The target was a type I restriction enzyme R protein N-terminal domain-containing protein from Fibrobacter.

Target sequence: MTHDTLFDPIRKKEVPATPEEHVRQVTVRYLLDVVKVPEHLIAVEFPLSSIDVKTADRVDIMVHNFRAGAPLDKPWLLVECKAPGEYTWPVLQQQLNKYLQILTPNYVMLALGDCVRYFELDSVTHRFKKIECLPVFG

Starting nanobody, numbered sequentially along the chain: EVQLVESGGGVVQPGGSLRLSCVASRITVRTAAIAWYRQTPGNQRDWLATIYFGDYTAYADSVKGRFTVSRDNAKNTVYLQMNSLRPEDTALYYCRDIFSPYWGQGTLVTVSS

In silico complex, binder last:
């Protein structure tokens, strides 16, 4: 029935099966199977200290840009995962604002267990606008 | 494209039960995250429950203990078992792949004496 752990195919290890972890792992599968993201471009629990040594923050899921030499701070996708009932909009927005001070993703995905929201960076205005789904990767 | 078809709605008395079905095509329900929602006229769709990969389930407070979501992988179908129905459960019910923008036609549940 319910297991104590889930296998994470990106980090190649068993992780605790928390409510948020269920959302994270189904999102990873969606990125692999539907969006067709190459596995090597997906990072789970990505440490922002790799870009800004002053922070200990981690991003739930990040998809790197596929081009050689792409900057680490300009990923293709930033994902924030939350279990149903484990977030409020103000707190979620505060978390995103912290990440977006460091990262400039093409897309943002909020994988909230009760809904999923997608946003695309408008290169002219530098604002995110809501979109209905992610494009196929590439 | 992903297509999910709701069925099993009908008229029931308060305290009664119904089982709704959500038949999927072009995706396999075994590995998908499928959610149920309901909508009353003039309101947004309310989330009710989600079933995830590995049969993990989550429920809105309003339906916990009364509604159960399950799946039958052989039939590529997700179910919503609704027990102890109340007049406020009257709504149009939808299932959807949480990652997809698509909505079906829904199935109507009316709880009335």
């Amino acid at each position: 029935m319910t297991h104590d752990t889930l296998f994470d195919p990106i980090r190649k290890k068993e992780v605790p099966a928390t409510p948020e972890e269920h959302v994270r792992q189904v999102t990873v599968r969606y990125l692999l199977d539907v969006v067709k993201v190459p596995e090597h471009l997906i990072a789970v629990e990505f440490p922002l200290s790799s870009i800004d040594v002053k922070t200990a923050d981690r991003v739930d899921i990040m998809v790197h840009n596929f081009r050689a030499g792409a900057p680490l701070d300009k990923p293709w996708l930033l994902v924030e995962c939350k279990a149903p009932g484990e977030y409020t909009w103000p707190v979620l927005q505060q978390q995103l604002n912290k990440y977006l001070q460091i990262l400039t993703p093409n897309y943002v995905m909020l994988a909230l267990g009760d809904c999923v929201r997608y946003f695309e960076l408008d290169s002219v205005t530098h604002r995110f606008k809501k979109i209905e789904c992610l494009p196929v990767f590439g | 494209e992903v297509q999910l078809v709701e069925s099993g709605g009908g008229v029931v008395q308060p305290g009664g039960s119904l089982r709704l079905s959500c038949v999927a095509s072009r995706i396999t329900v075994r590995t998908a995250a499928i959610a149920w929602y309901r909508q009353t006229p003039g309101n947004q769709r309310d989330w009710l429950a989600t079933i995830y990969f590995g049969d993990y389930t989550a429920y809105a407070d309003s339906v916990k203990g009364r509604f159960t979501v399950s799946r039958d992988n052989a039939k590529n179908t997700v179910y919503l078992q609704m027990n102890s129905l109340r007049p406020e459960d009257t709504a149009l019910y939808y299932c959807r792949d949480i990652f997809s923008p698509y909505w079906g036609q829904g199935t109507l549940v009316t709880v009335s004496s």

All structures and binding effects described here were inferred by computation, not observed in experiments.

The first mutant carried Y56D, and the predicted consequence for complex formation was a large loss. In the parent sequence, this CDR2 tyrosine lay against P19 and H22 on a target helix. With aspartate, no reliable binding arrangement emerged, perhaps because a short, charged side chain could not cover the two rings.

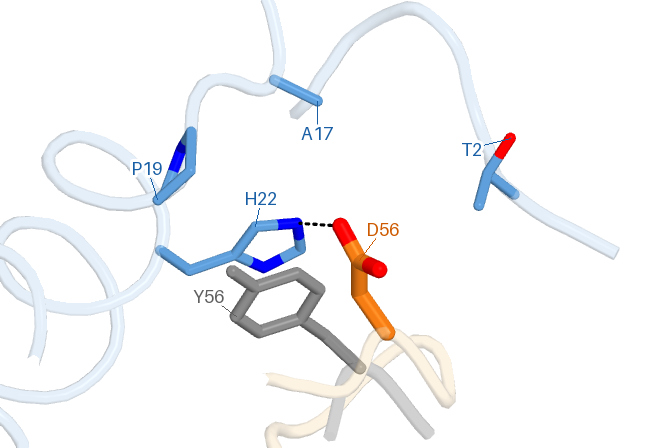
Y56D near target T2, A17, P19 and H22, with the old side chain in gray, the new one in orange and target residues in blue. Throughout, dashed lines are the polar contacts of just the one model drawn; the discussion ignores those that don't recur across predictions.

With I98P in CDR3, the complex was predicted to form about as readily as before. The isoleucine had rested against V116 on a target strand, which proline only grazed, and the binder's A33 lost contact with target V26. Close packing at position 98 seemed dispensable, but the replacement was not kept.

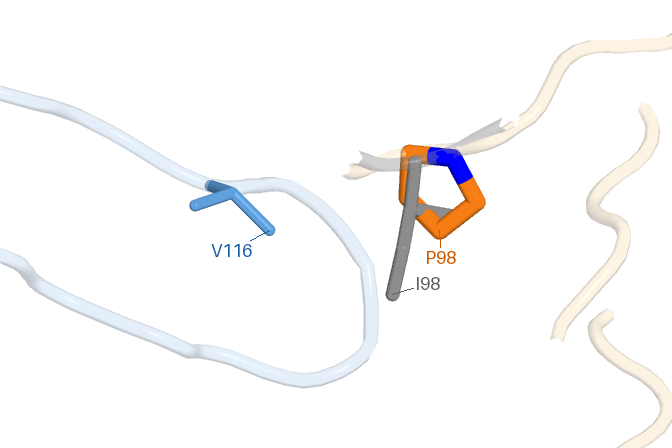
I98P beside target V116.

When Y56S was present, the binder's modelled hold on the target loosened sharply. Serine touched target H22 and hydrogen-bonded to it, but did not reach P19. The binder shifted, its Y52 losing a hydrogen bond to the target's G113 backbone and its F53 leaving target R29. A small polar group was apparently a poor substitute for tyrosine's broad ring.

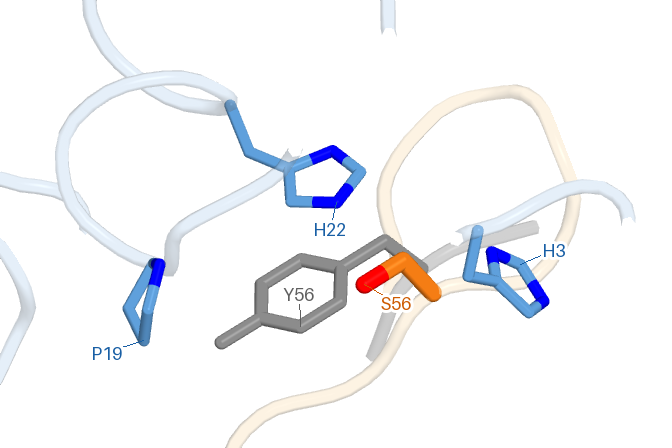
Y56S with target H3, P19 and H22.

With F99I, the binder likely ranked far below the parent sequence. This CDR3 phenylalanine had nestled among target V26, T27 and Y30 on the helix and M109 and V116 on the strands, while its backbone hydrogen-bonded to target Y118. The mutant docked differently, placing isoleucine against target L6, H22, Q25 and V26, which suggested that the ring had helped anchor the original arrangement.

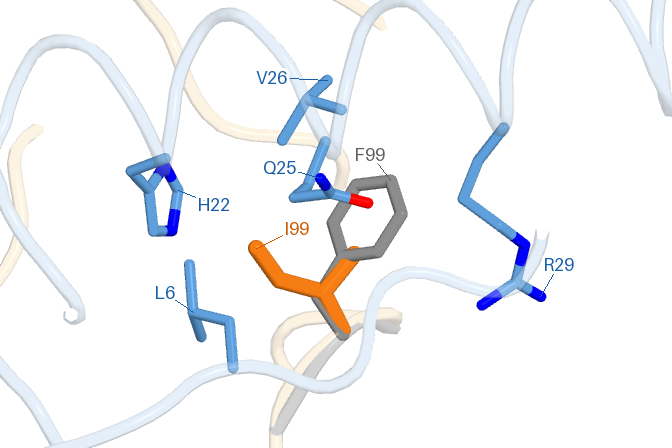
F99I with target L6, H22, Q25, V26 and R29, the old binder laid onto the new pose.

The G54Y replacement in CDR2 increased the binder's predicted affinity. Glycine, with no side chain, had only brushed the target's M1, whereas tyrosine settled against H3 and L6 near the target's N-terminus. The ring probably helped by covering surface that had gone unused. This mutant became the parent sequence.

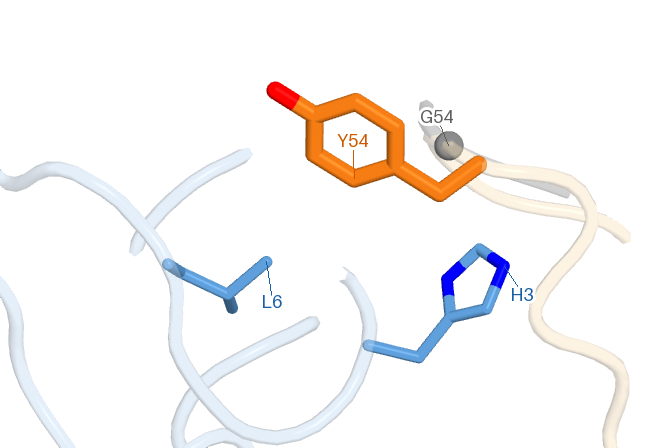
G54Y beside target H3 and L6.

Next came T50Q in CDR2, and its computed effect on complex formation was a large loss. Threonine and glutamine both hydrogen-bonded to the backbone of G113 in a target loop, so the contacts did not explain the drop. The longer, more flexible side chain may have been harder to accommodate.

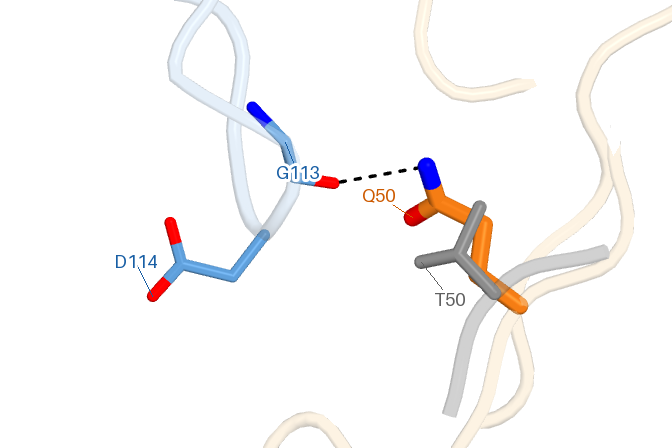
T50Q beside target G113 and D114.

After Y56L, the complex was expected to form far less readily. Where tyrosine had covered target P19 and H22, leucine left the binder without a dependable modelled position. Taken with aspartate and serine, this suggested that hydrophobicity alone was insufficient and that the site favored tyrosine's flat shape or reach.

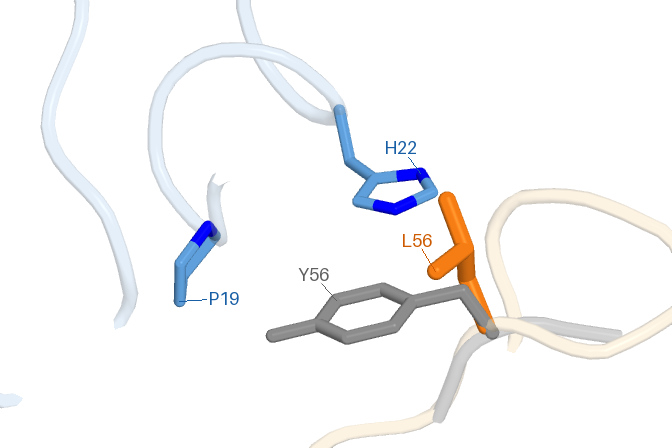
Y56L near target P19 and H22, the mutant laid onto the earlier design's pose.

With A58L in CDR2, the binder's predicted hold stayed about the same. Alanine had made only glancing contact with P84 in a target loop, and leucine did no more. The extra bulk found no new surface, and the parent sequence kept its alanine.

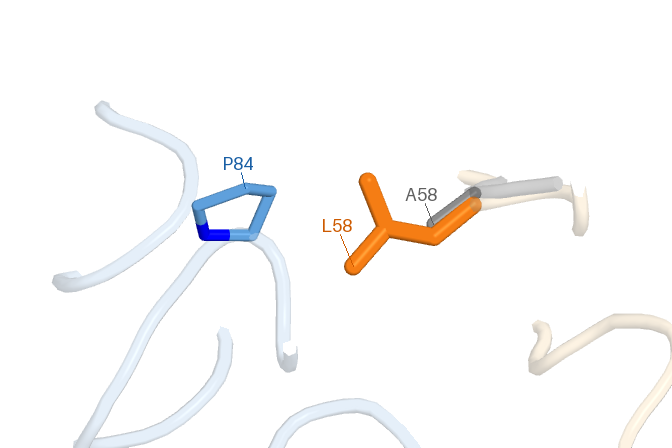
A58L beside target P84.

Carrying F99W, the binder likely fell far below the parent sequence. Tryptophan kept phenylalanine's contacts, reached target V23 and A111, and added a hydrogen bond to target T27 and another from its own backbone to target Y30. The binder's P101 also met target C133. However, binder Y37 lost its hydrogen bond to the target's D114 backbone, and binder I98 came away from target V116. The larger ring may have gained its contacts by unseating its neighbors.

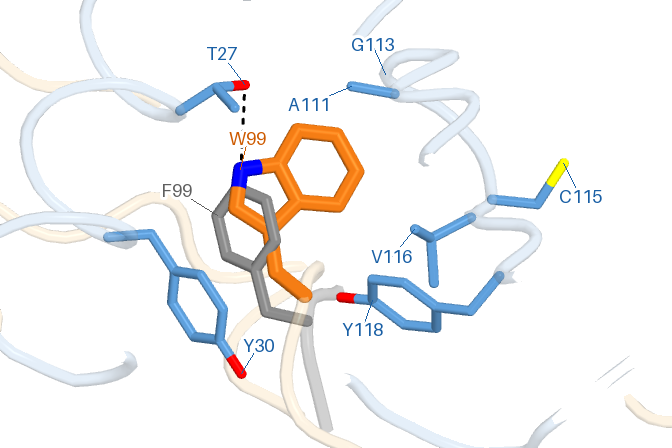
F99W among target T27, Y30, A111, G113, C115, V116 and Y118.

The Y52D replacement in CDR2 greatly decreased predicted affinity. Tyrosine had lain across target H22, V23 and V26 and hydrogen-bonded to the G113 backbone. Aspartate hydrogen-bonded to H22 and still touched V26, but gave up V23 and G113. Binder A33 also lost target V26, and binder Y54 lost target H3. A charge probably suited this valine-rich helix face poorly.

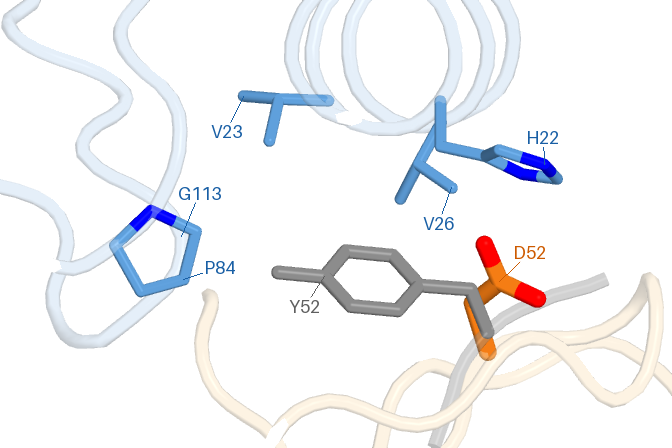
Y52D with target H22, V23, V26, P84 and G113.

For P101A in CDR3, the computed result was a loss in complex formation. Proline had sat against E132 in a target loop, which alanine hardly reached. The reduced contact could account for this, as could losing the stiffness that proline gives a backbone.

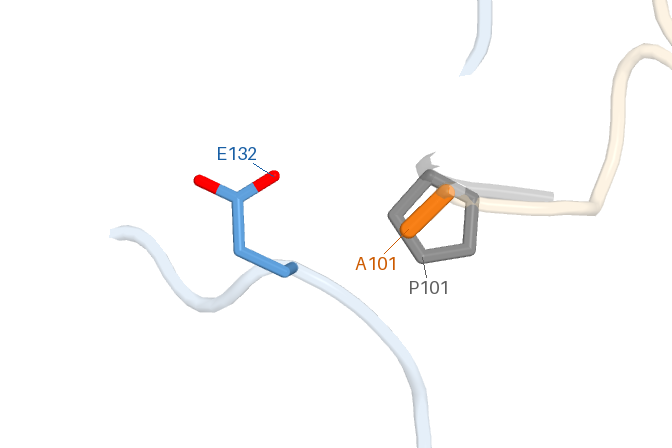
P101A beside target E132.

Once the binder carried A33L in CDR1, the complex was predicted to form much less readily. Leucine touched target V26 just as alanine had, while the binder's Y54 lost target H3. The larger side chain gained no new partner and may have nudged the binder out of register.

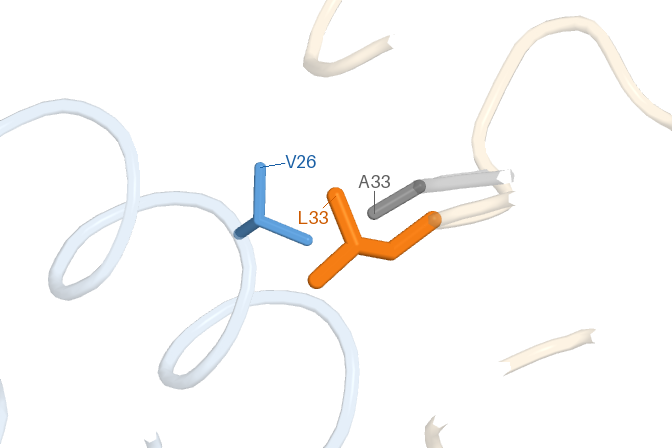
A33L beside target V26.

With Y52F in place, the binder's modelled hold tightened. Phenylalanine preserved the ring's contacts with target H22, V23 and V26, but had no hydroxyl to bond to the G113 backbone. That bond was evidently expendable, perhaps because it did not repay the cost of taking the hydroxyl out of water. The mutant, now carrying G54Y and Y52F, became the parent sequence.

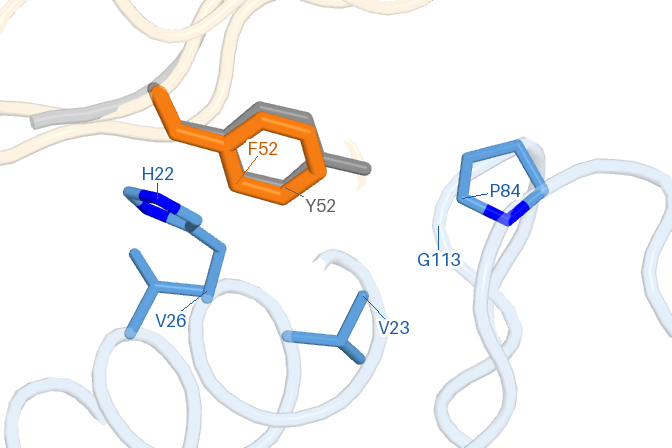
Y52F with target H22, V23, V26, P84 and G113.

With F52Q, the binder likely ranked well below this parent sequence. Glutamine touched target H22 and V26 and hydrogen-bonded to the H22 backbone, but missed V23. Binder A33 lost target V26, and binder A58 lost the contact it now had with target P84. As with aspartate, a new hydrogen bond did not seem to compensate for the missing ring.

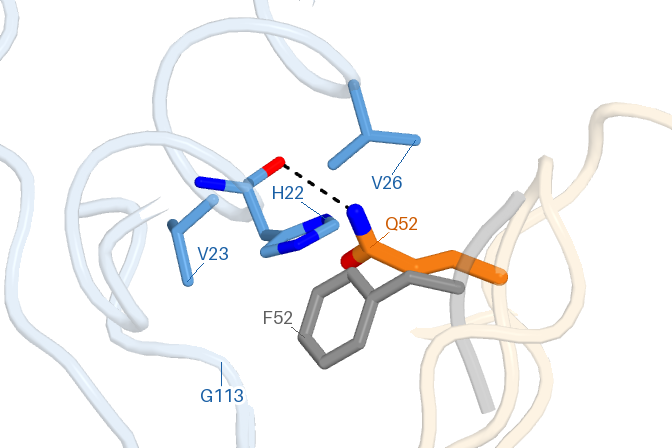
F52Q with target H22, V23, V26 and G113.

The F99I replacement, tried again in the updated parent sequence, sharply decreased predicted affinity. Isoleucine kept the backbone hydrogen bond to target Y118 and the contact with Y30, but lost V26, T27, M109 and V116. A new contact between binder F52 and target P84 did not offset this. Isoleucine appeared to underfill a pocket that tryptophan had crowded.

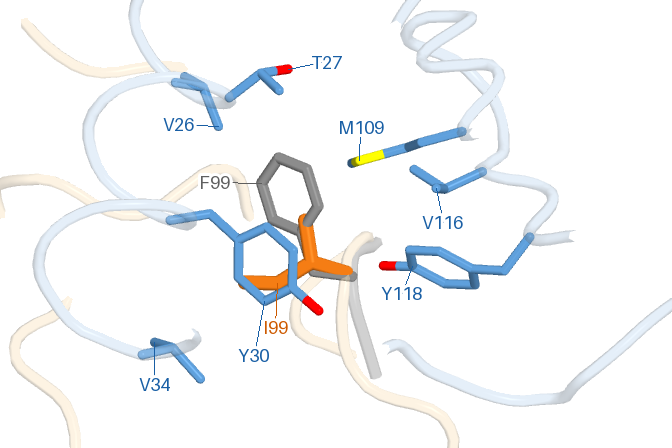
F99I among target V26, T27, Y30, V34, M109, V116 and Y118.

For A58I, the predicted consequence for complex formation was a gain. Alanine had touched only target P84, while isoleucine bridged P84 and P19. Isoleucine branches closer to the backbone than leucine, which may have directed its bulk toward both prolines, although leucine had been tried before Y52F was present. This mutant became the parent sequence.

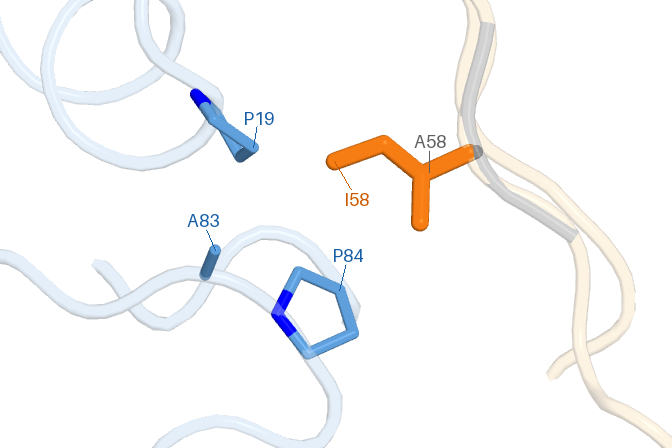
A58I with target P19, A83 and P84.

With I98F, the complex was expected to form far less readily. Phenylalanine extended isoleucine's contact with target V116 to G113, D114 and C115, and binder P101 gained target C133. These added contacts did not explain the decline. Since the smaller proline had been tolerated, the ring may have crowded the target loop.

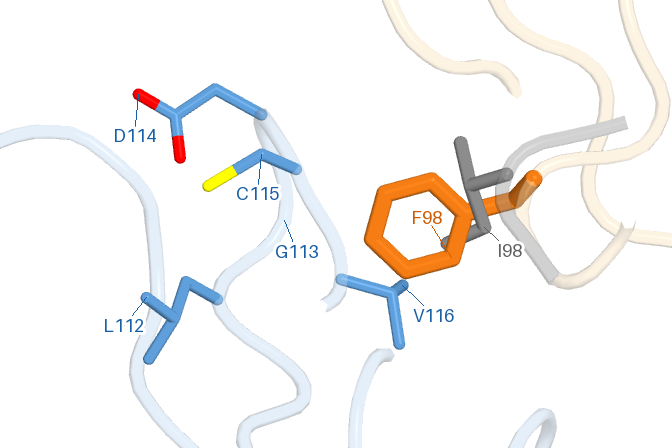
I98F with target L112, G113, D114, C115 and V116.

The best design combined G54Y, Y52F and A58I. It was predicted to bind far better than the starting nanobody, with a confidently modelled interface.

Final sequence: EVQLVESGGGVVQPGGSLRLSCVASRITVRTAAIAWYRQTPGNQRDWLATIFFYDYTIYADSVKGRFTVSRDNAKNTVYLQMNSLRPEDTALYYCRDIFSPYWGQGTLVTVSS

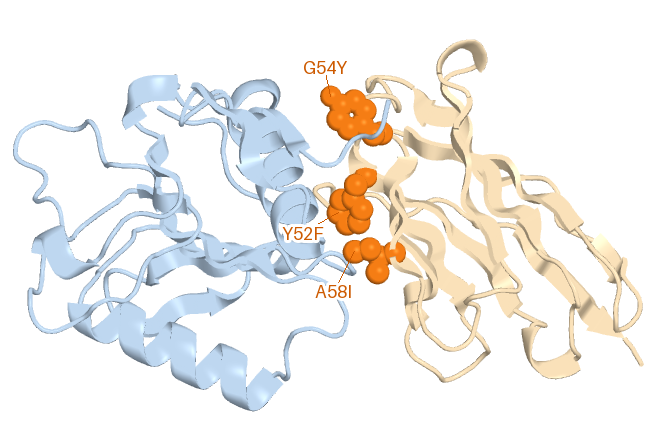
The final complex, with the target in pale blue, the binder in pale orange and side chains that differ from the start as orange spheres.

For this target, the predictions favored aromatic rings of the right size along the helix running through P19 to Y30. Binder position 99 did best with phenylalanine, filling the pocket between that helix and target M109 and V116. Position 52 preferred phenylalanine over target H22, V23 and V26, and position 56 needed its tyrosine against target P19 and H22. At the edges, binder Y54 covered target H3 and L6, binder I58 joined target P19 and P84, and binder P101 met target E132.

Elsewhere, the predictions favored compact side chains: alanine at binder position 33, threonine at 50 for the bond to target G113, and isoleucine or proline at 98. Binder Y37 and W47 engaged target D114, and binder F53 lay along the helix, but these were never varied. The changes to avoid were trading the ring at 52 or 56 for a polar or charged group, putting leucine at 56, shrinking or enlarging the ring at 99, and adding bulk at 33, 50 or 98, even when doing so created new contacts.